# Side-chain choices in a minibinder against tRNA pseudouridine synthase A

The target was tRNA pseudouridine synthase A from Bacteriovoracales, or possibly one domain of it: MNTYKITFSYNGSGFFGWQKQIDQKSIQGEIEKVVQKISKSQDIQVVGCGRTDAGVHAVKQVTRVKMPLKIEEDNLKNALNSLLPESIRASHVEMAHDDFQPVYDAKSKTYRYIFSLNKISNPFLKDTVSFIGKDINLTKMNEACKIFIGSHDFEGFSTKGTPVKTTIREITKCHIFKENINYGPGLSEDVYIFEVSGSGFLKQMVRLVVSAVWSYAEGKIEERDILNQFNNPSENKIAPTAPPQGLYLFDVQY

The starting design was a helical minibinder of 66 residues: MDEIKRIIKEAQKLSKEEYKQLIKETWRKYNEATRSGASKEEIAFYLDLALHLEEKFRDHFKKKNN

Modelled complex:
Amino acid sequence: MNTYKITFSYNGSGFFGWQKQIDQKSIQGEIEKVVQKISKSQDIQVVGCGRTDAGVHAVKQVTRVKMPLKIEEDNLKNALNSLLPESIRASHVEMAHDDFQPVYDAKSKTYRYIFSLNKISNPFLKDTVSFIGKDINLTKMNEACKIFIGSHDFEGFSTKGTPVKTTIREITKCHIFKENINYGPGLSEDVYIFEVSGSGFLKQMVRLVVSAVWSYAEGKIEERDILNQFNNPSENKIAPTAPPQGLYLFDVQY
Amino acid sequence: MDEIKRIIKEAQKLSKEEYKQLIKETWRKYNEATRSGASKEEIAFYLDLALHLEEKFRDHFKKKNN
């Protein structure tokens, strides 16, 4: 068996998330099919550094790939990119130690959530930017972001999924900045980028946090409502889950 | 597939170093075909050949390293 560390980028639109599921198109499933074809073997492994929900994207999904065929790194990258659907690309391939653990070895992960305050979506960006239609400002949003920095119990900002040992997580960076996306001549969009970094994230945690940031900026919730969710988490969410198309697994540090 | 099988059969007569050079040259032709926008059939041929050569190199020469 040969172990590779492979970074994938993908547009999650049209996929039912990262995780392979029965009778559903997934990012992991497509990668597995291609690795099986390349290696001419069913005896392969594909393990990502983090699961992304249906419709969520990744700039850097760091993945452990094990297969019984050794191929030079650049040739493997090119073979993957010839066989993968256009929505999934390998951006980096390197040999790795057999004991590489993409989840447990990660020191931090960064997500970005890209949104516009406009209600009317741009048809060219509808699957990659969330158009939220809110009259809120950057200063108020960043006030809320500061509340989330630090070590807290994030149970109230998560949904149930695979059991976890603890719901305590640390956010080390959380802020919003304005950006102009230039995607062609005469084709641009002003957006906001919510950027959050931490050691690990609970299921839907980023989408619930950014929605709480919006709700705070709207005046629908106050700082005490956020703090209370840390101290006395309720099954009732204080903000709805943000749409998936704005979310990107942006970076992972090892 | 018949052409790939013929090439593999002839490749088994090569020295280890000659075989490695064939693998390298096949990958070069594949990469050149993709860069130049060759037909999907030509790109698939070189990719399939490169992968078969890699598999057979492992099977043929690694078993002889004892």

The site of interest on the target had three parts. Lys37, Ile38 and Ser39 ended a helix, with Lys40 in the loop just beyond. Another loop ran through Pro68, Leu69, Lys70 and Ile71. A helical face then presented Asn75, Asn78, Ala79, Ser82 and Leu83, mixing polar and nonpolar side chains.

All structures here were computer models, and every effect on binding was predicted from them rather than measured. Each trial edited the best design so far, called the baseline, and was compared with it.

## The binder's second and third helices

Trial 1 made the edit A50L in the binder's third helix, and predicted binding was weaker. Leucine added nonpolar bulk where there had been only a methyl group. Neither this variant nor the starting design could be placed reliably on the target, so no contact accounted for the result.

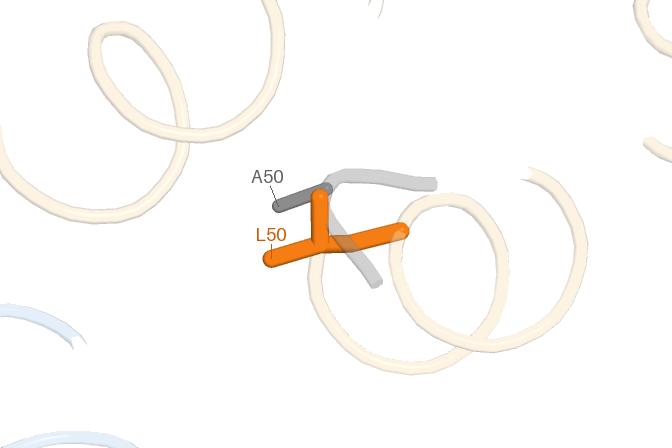
The A50L edit, with no target residue near enough to draw; close-ups show the old side chain in gray, the new one in orange and any target residues in blue. Each close-up shows one of several predicted models, with close polar atoms joined by dashes; the text goes by what most predictions agree on, which may be fewer bonds.

Trial 2 combined H52S and E54K in the same helix, a pair predicted to be deleterious. One edit shrank a ring to a small hydroxyl-bearing side chain, and the other reversed a charge. The binder's placement remained uncertain, and the effects of the two could not be separated.

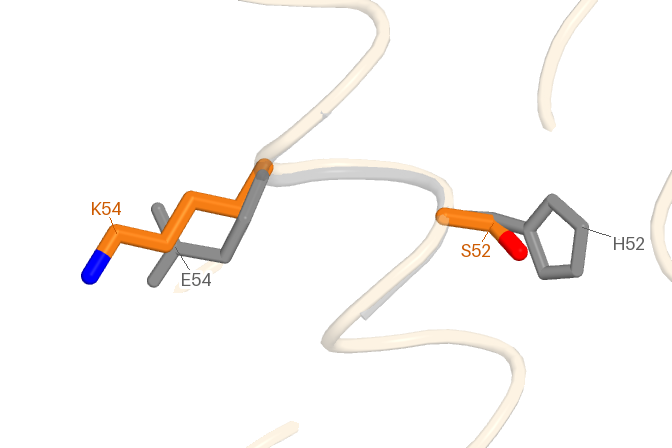
H52S and E54K, with the old binder laid onto the new pose and no target residue close enough to show.

In trial 3, W27N in the second helix was predicted to destabilize the complex. Replacing tryptophan with a small amide removed a broad nonpolar surface, which may have served the binder's fold or its interface. Without a dependable pose, that was only an inference.

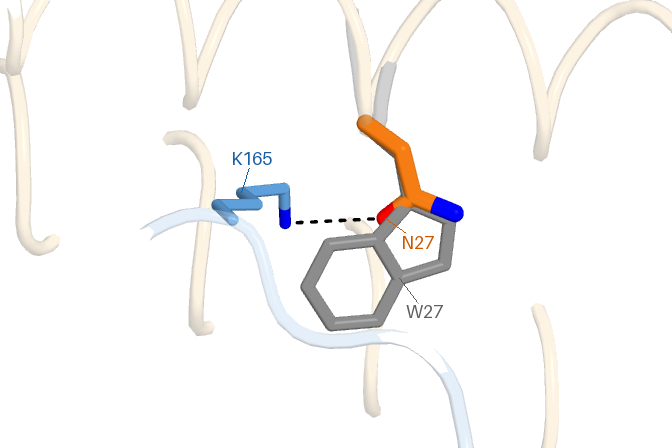
W27N and target Lys165, with the old binder superimposed on the new pose.

Trial 4 tried E55H in the third helix, and the edit was predicted to be neutral. Exchanging a negative charge for a modest, mostly uncharged ring did not settle the binder's position. The starting design stayed as the baseline.

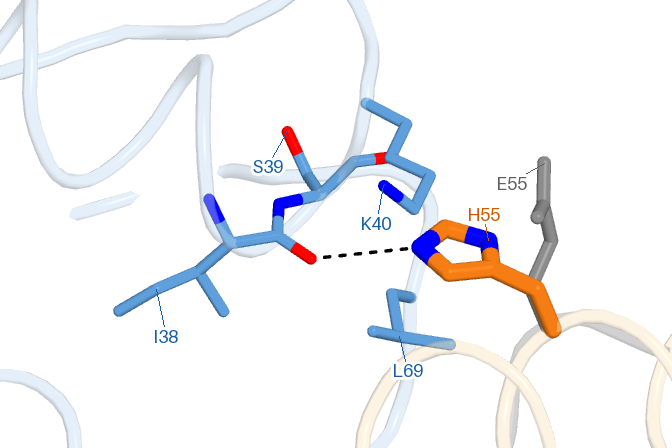
E55H with target Ile38, Ser39, Lys40 and Leu69.

With L51M and E54L together in trial 5, predicted binding was weaker. The third helix gained a flexible methionine and traded a charge for a leucine. There were no trustworthy contacts to interpret, but a more hydrophobic helix was evidently not enough in itself.

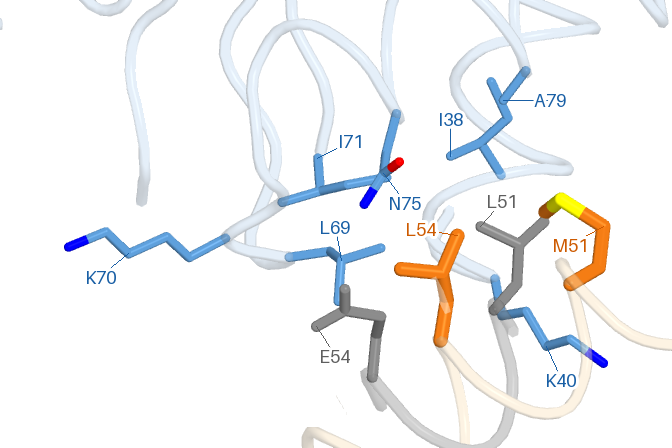
L51M and E54L with target Ile38, Lys40, Leu69, Lys70, Ile71, Asn75 and Ala79.

Trial 6 paired D48L with E55R and was predicted to destabilize the complex. Both edits removed acidic groups from the third helix, and arginine added a positive charge. That shift might suit a lysine-bearing site poorly, although the pose was too uncertain to show any repulsion.

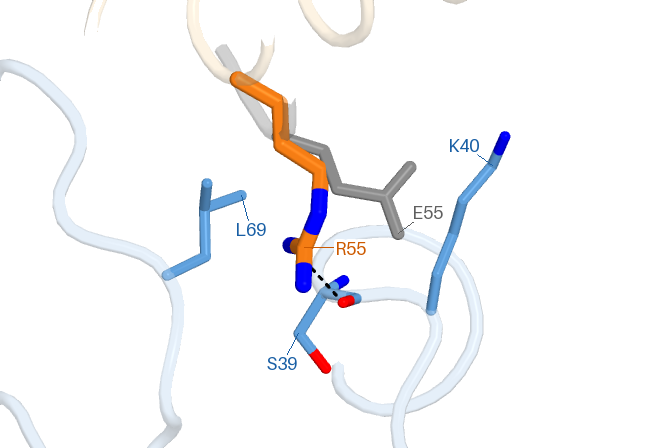
E55R with target Ser39, Lys40 and Leu69.

The edits in trial 7, E54F and R58F, were predicted to be deleterious. They replaced opposite charges about a helical turn apart with aromatic rings. Such charges can steady a helix by pairing, so an internal interaction may have been lost, but the unresolved interface offered no explanation.

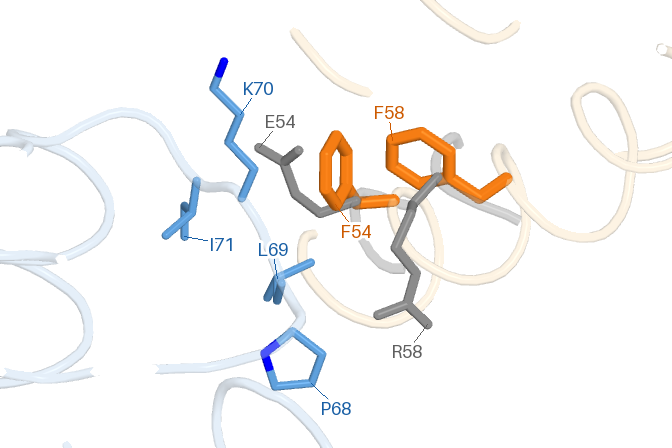
E54F and R58F with target Pro68, Leu69, Lys70 and Ile71.

Trial 8 introduced E55P, which weakened predicted binding. Proline lacks the backbone NH needed for helical hydrogen bonding, so it plausibly distorted the third helix. This reading rested on general chemistry, since neither design had a reliable pose.

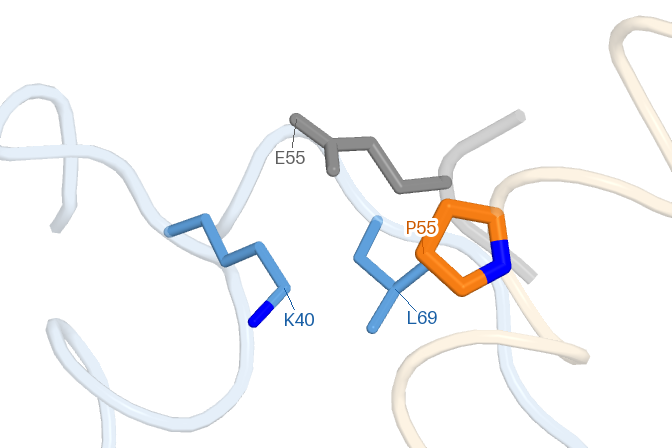
E55P with target Lys40 and Leu69.

Trial 9 joined N31S in the second helix to L51V in the third, and predicted binding was essentially unchanged. Each edit shortened a side chain while keeping its polar or nonpolar character. With the binder still lacking a clear position, this said little about what a formed interface would tolerate, and neither edit was kept.

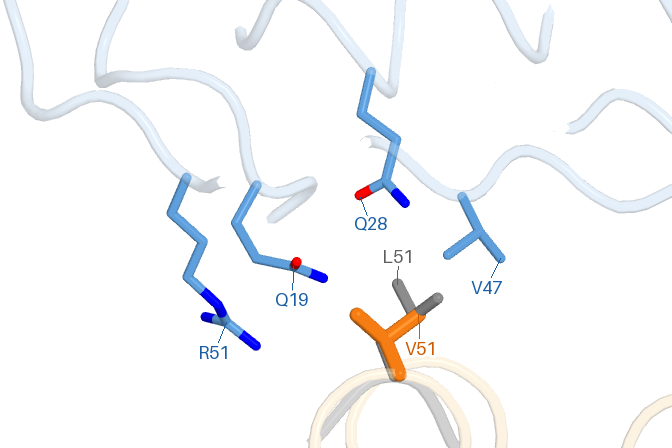
L51V with target Gln19, Gln28, Val47 and Arg51, the old binder laid onto the new pose.

In trial 10, L51K was predicted to be deleterious. A charged amine is costly to bury where a leucine would pack readily, which was a possible cause, though no firm contacts supported it. The baseline was still the starting design.

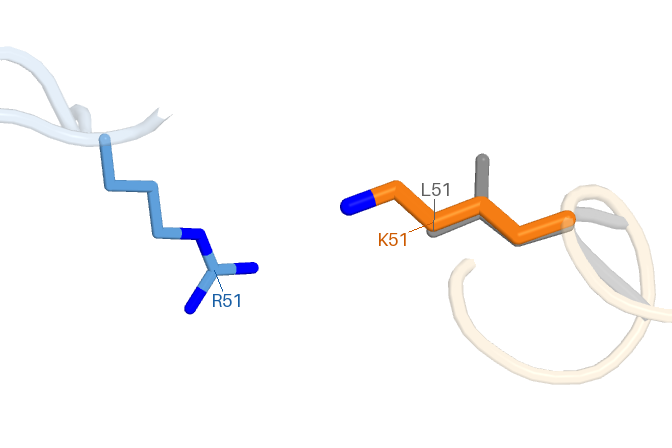
L51K and target Arg51, with the old binder superimposed on the new pose.

## The target's helical face and Lys40

Trial 11 made Y30F in the second helix and D48E in the third, and predicted binding was far stronger. The previously ill-defined complex now had a credible pose. Binder Phe30 lay against target Asn78, Ala79 and Ser82, while binder Glu48 formed a salt bridge with target Lys40.

Losing the tyrosine hydroxyl may have let the ring settle over the small alanine without burying a polar group. Glutamate, one methylene longer than aspartate, may have reached the lysine more easily. This trial alone could not divide the credit, and both edits entered the baseline.

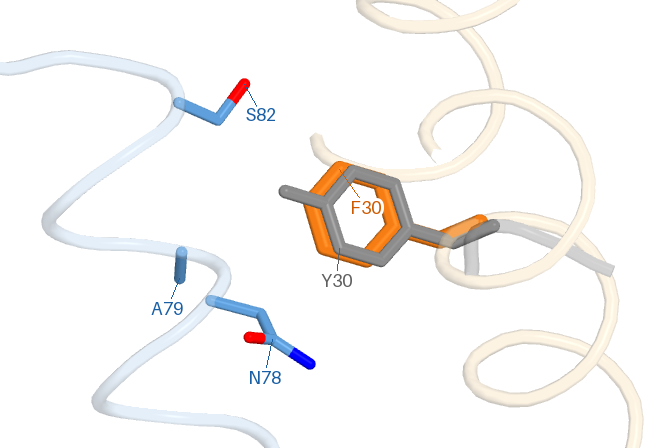
Y30F with target Asn78, Ala79 and Ser82.

Trial 12 tested H52S alone, and it was predicted to stabilize the complex. Binder His52 had rested against target Lys40, whereas serine only grazed it. The smaller residue perhaps relieved crowding around the lysine that paired with binder Glu48. The edit was carried forward. Its earlier showing in trial 2 had come with E54K and a different baseline, a reminder that a losing pair can contain a useful edit.

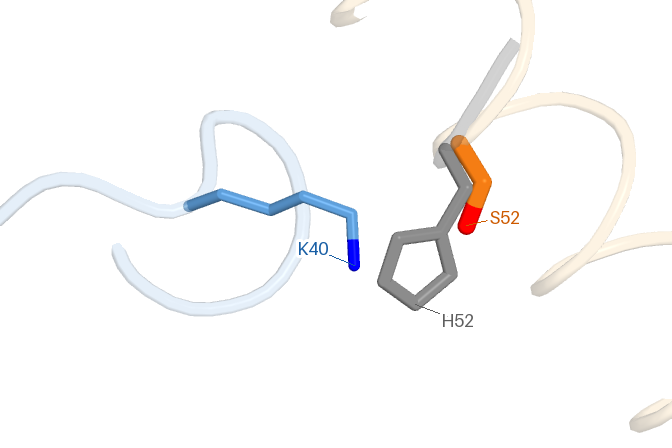
H52S with target Lys40.

After F30I in trial 13, predicted binding was far weaker. The binder's phenylalanine had covered target Asn78, Ala79 and Ser82, but with isoleucine the whole binder could no longer be placed reliably. Both residues are hydrophobic, so shape probably mattered: a shorter, beta-branched side chain cannot spread across a helix as a flat ring can. The baseline kept Phe30.

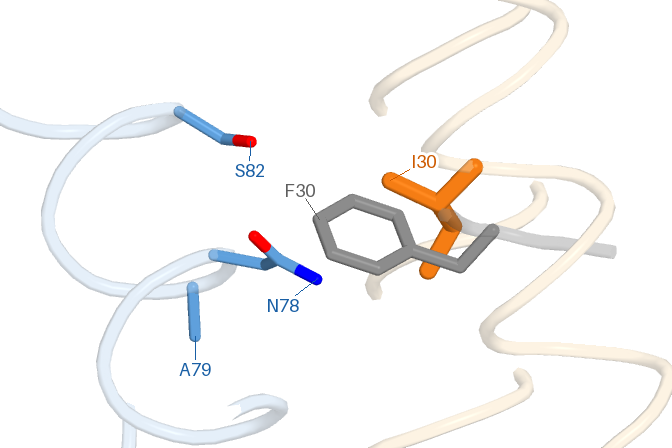
F30I with target Asn78, Ala79 and Ser82.

## The target's loops at Lys40 and Leu69

Trial 14 placed E55W in the third helix, an edit predicted to be beneficial. Binder Glu55 had leaned on target Lys40. Tryptophan kept that contact, extended the packing to target Leu69 and hydrogen-bonded to the backbone of target Ile38.

The indole probably suited this spot because it combined a broad face, able to cover leucine and the aliphatic stem of lysine, with an NH donor. Histidine and arginine can also donate hydrogen bonds but offer less nonpolar surface. They had been tried only on the starting design, however, and arginine alongside another edit, so the comparison was loose. Trp55 joined the baseline.

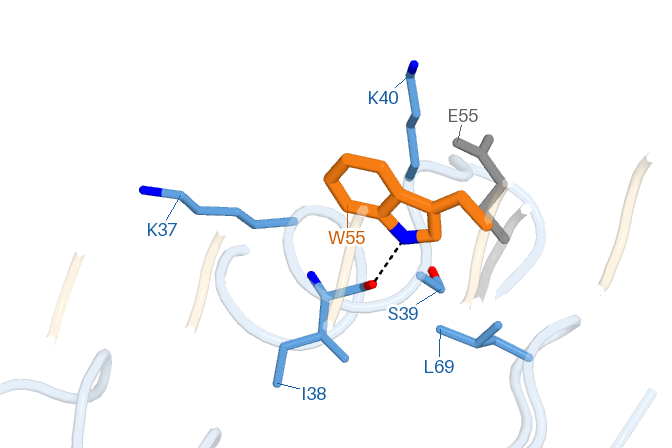
E55W with target Lys37, Ile38, Ser39, Lys40 and Leu69.

## The target's polar side chains around Ala79

In trial 15, F30Y was predicted to destabilize the complex. Phenylalanine had packed against target Asn78, Ala79 and Ser82. Tyrosine retained the packing with Asn78 and made hydrogen bonds to Ser82 and to the backbone of Asn78 and Ala79. Meanwhile, binder Trp27 lost its contact with target Ala79.

The new hydrogen bonds apparently did not repay the lost packing and the cost of taking a hydroxyl out of water. By isolating position 30, this reversal also suggested that Y30F had contributed in trial 11, though it left the share of D48E unknown. Phe30 stayed.

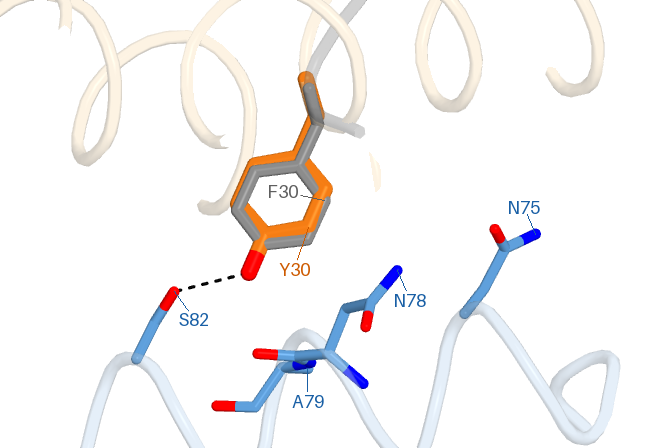
F30Y with target Asn75, Asn78, Ala79 and Ser82.

Trial 16 made N31D in the second helix, and predicted binding was weaker. Binder Asn31 had hydrogen-bonded to target Asn75 and Asn78, while aspartate held only the bond to Asn78. An amide can both donate and accept, whereas a carboxylate only accepts and is harder to bury, which may explain the loss. The neutral result with serine in trial 9 had involved a second edit and no settled interface, so it did not test these bonds. The baseline retained Asn31.

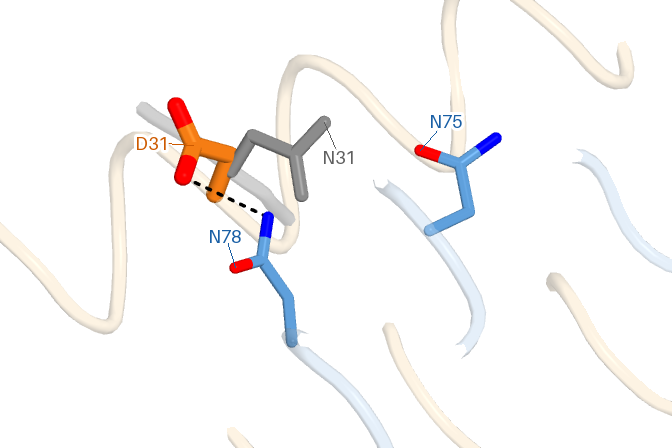
N31D with target Asn75 and Asn78.

## The interface as a whole

The best design came from trial 14 and carried Y30F, D48E, H52S and E55W. It had a confidently modelled interface, and its predicted binding was far stronger than that of the starting design.

Its sequence was: MDEIKRIIKEAQKLSKEEYKQLIKETWRKFNEATRSGASKEEIAFYLELALSLEWKFRDHFKKKNN

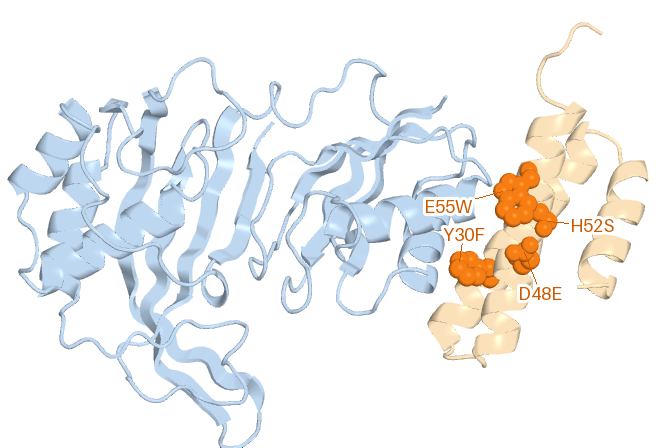
The whole final complex, with the target in pale blue, the binder in pale orange and the side chains that differ from the start as orange spheres.

Against the target's helical face, the predictions favored nonpolar packing with a neutral polar edge. Binder position 30 did best with phenylalanine, lying over target Asn78, Ala79 and Ser82, and position 31 with an amide linking target Asn75 and Asn78. Binder Trp27 covered target Ile71, Asn75 and Ala79, and binder Leu47, which was never varied, met target Ala79 and Leu83.

Toward the loops, they favored a large aromatic donor at binder position 55, reaching target Lys40, Leu69 and the Ile38 backbone, together with a small residue at binder position 52. Glutamate at binder position 48 was part of a beneficial pair but was never tested alone. Binder Leu51 packed against target Ile38, and binder Glu54 and Arg58 against target Leu69, with the arginine also hydrogen-bonding to the backbone of target Ser39 and Pro68.

The predictions argued most clearly against isoleucine at binder position 30, and also against tyrosine there and aspartate at 31. On the less certain evidence of poorly placed designs, they disfavored asparagine at 27, leucine at 50, lysine at 51, proline at 55 and paired phenylalanines at 54 and 58. Overall, they favored side chains shaped to fit this surface over the mere addition of hydrophobicity or hydrogen bonds.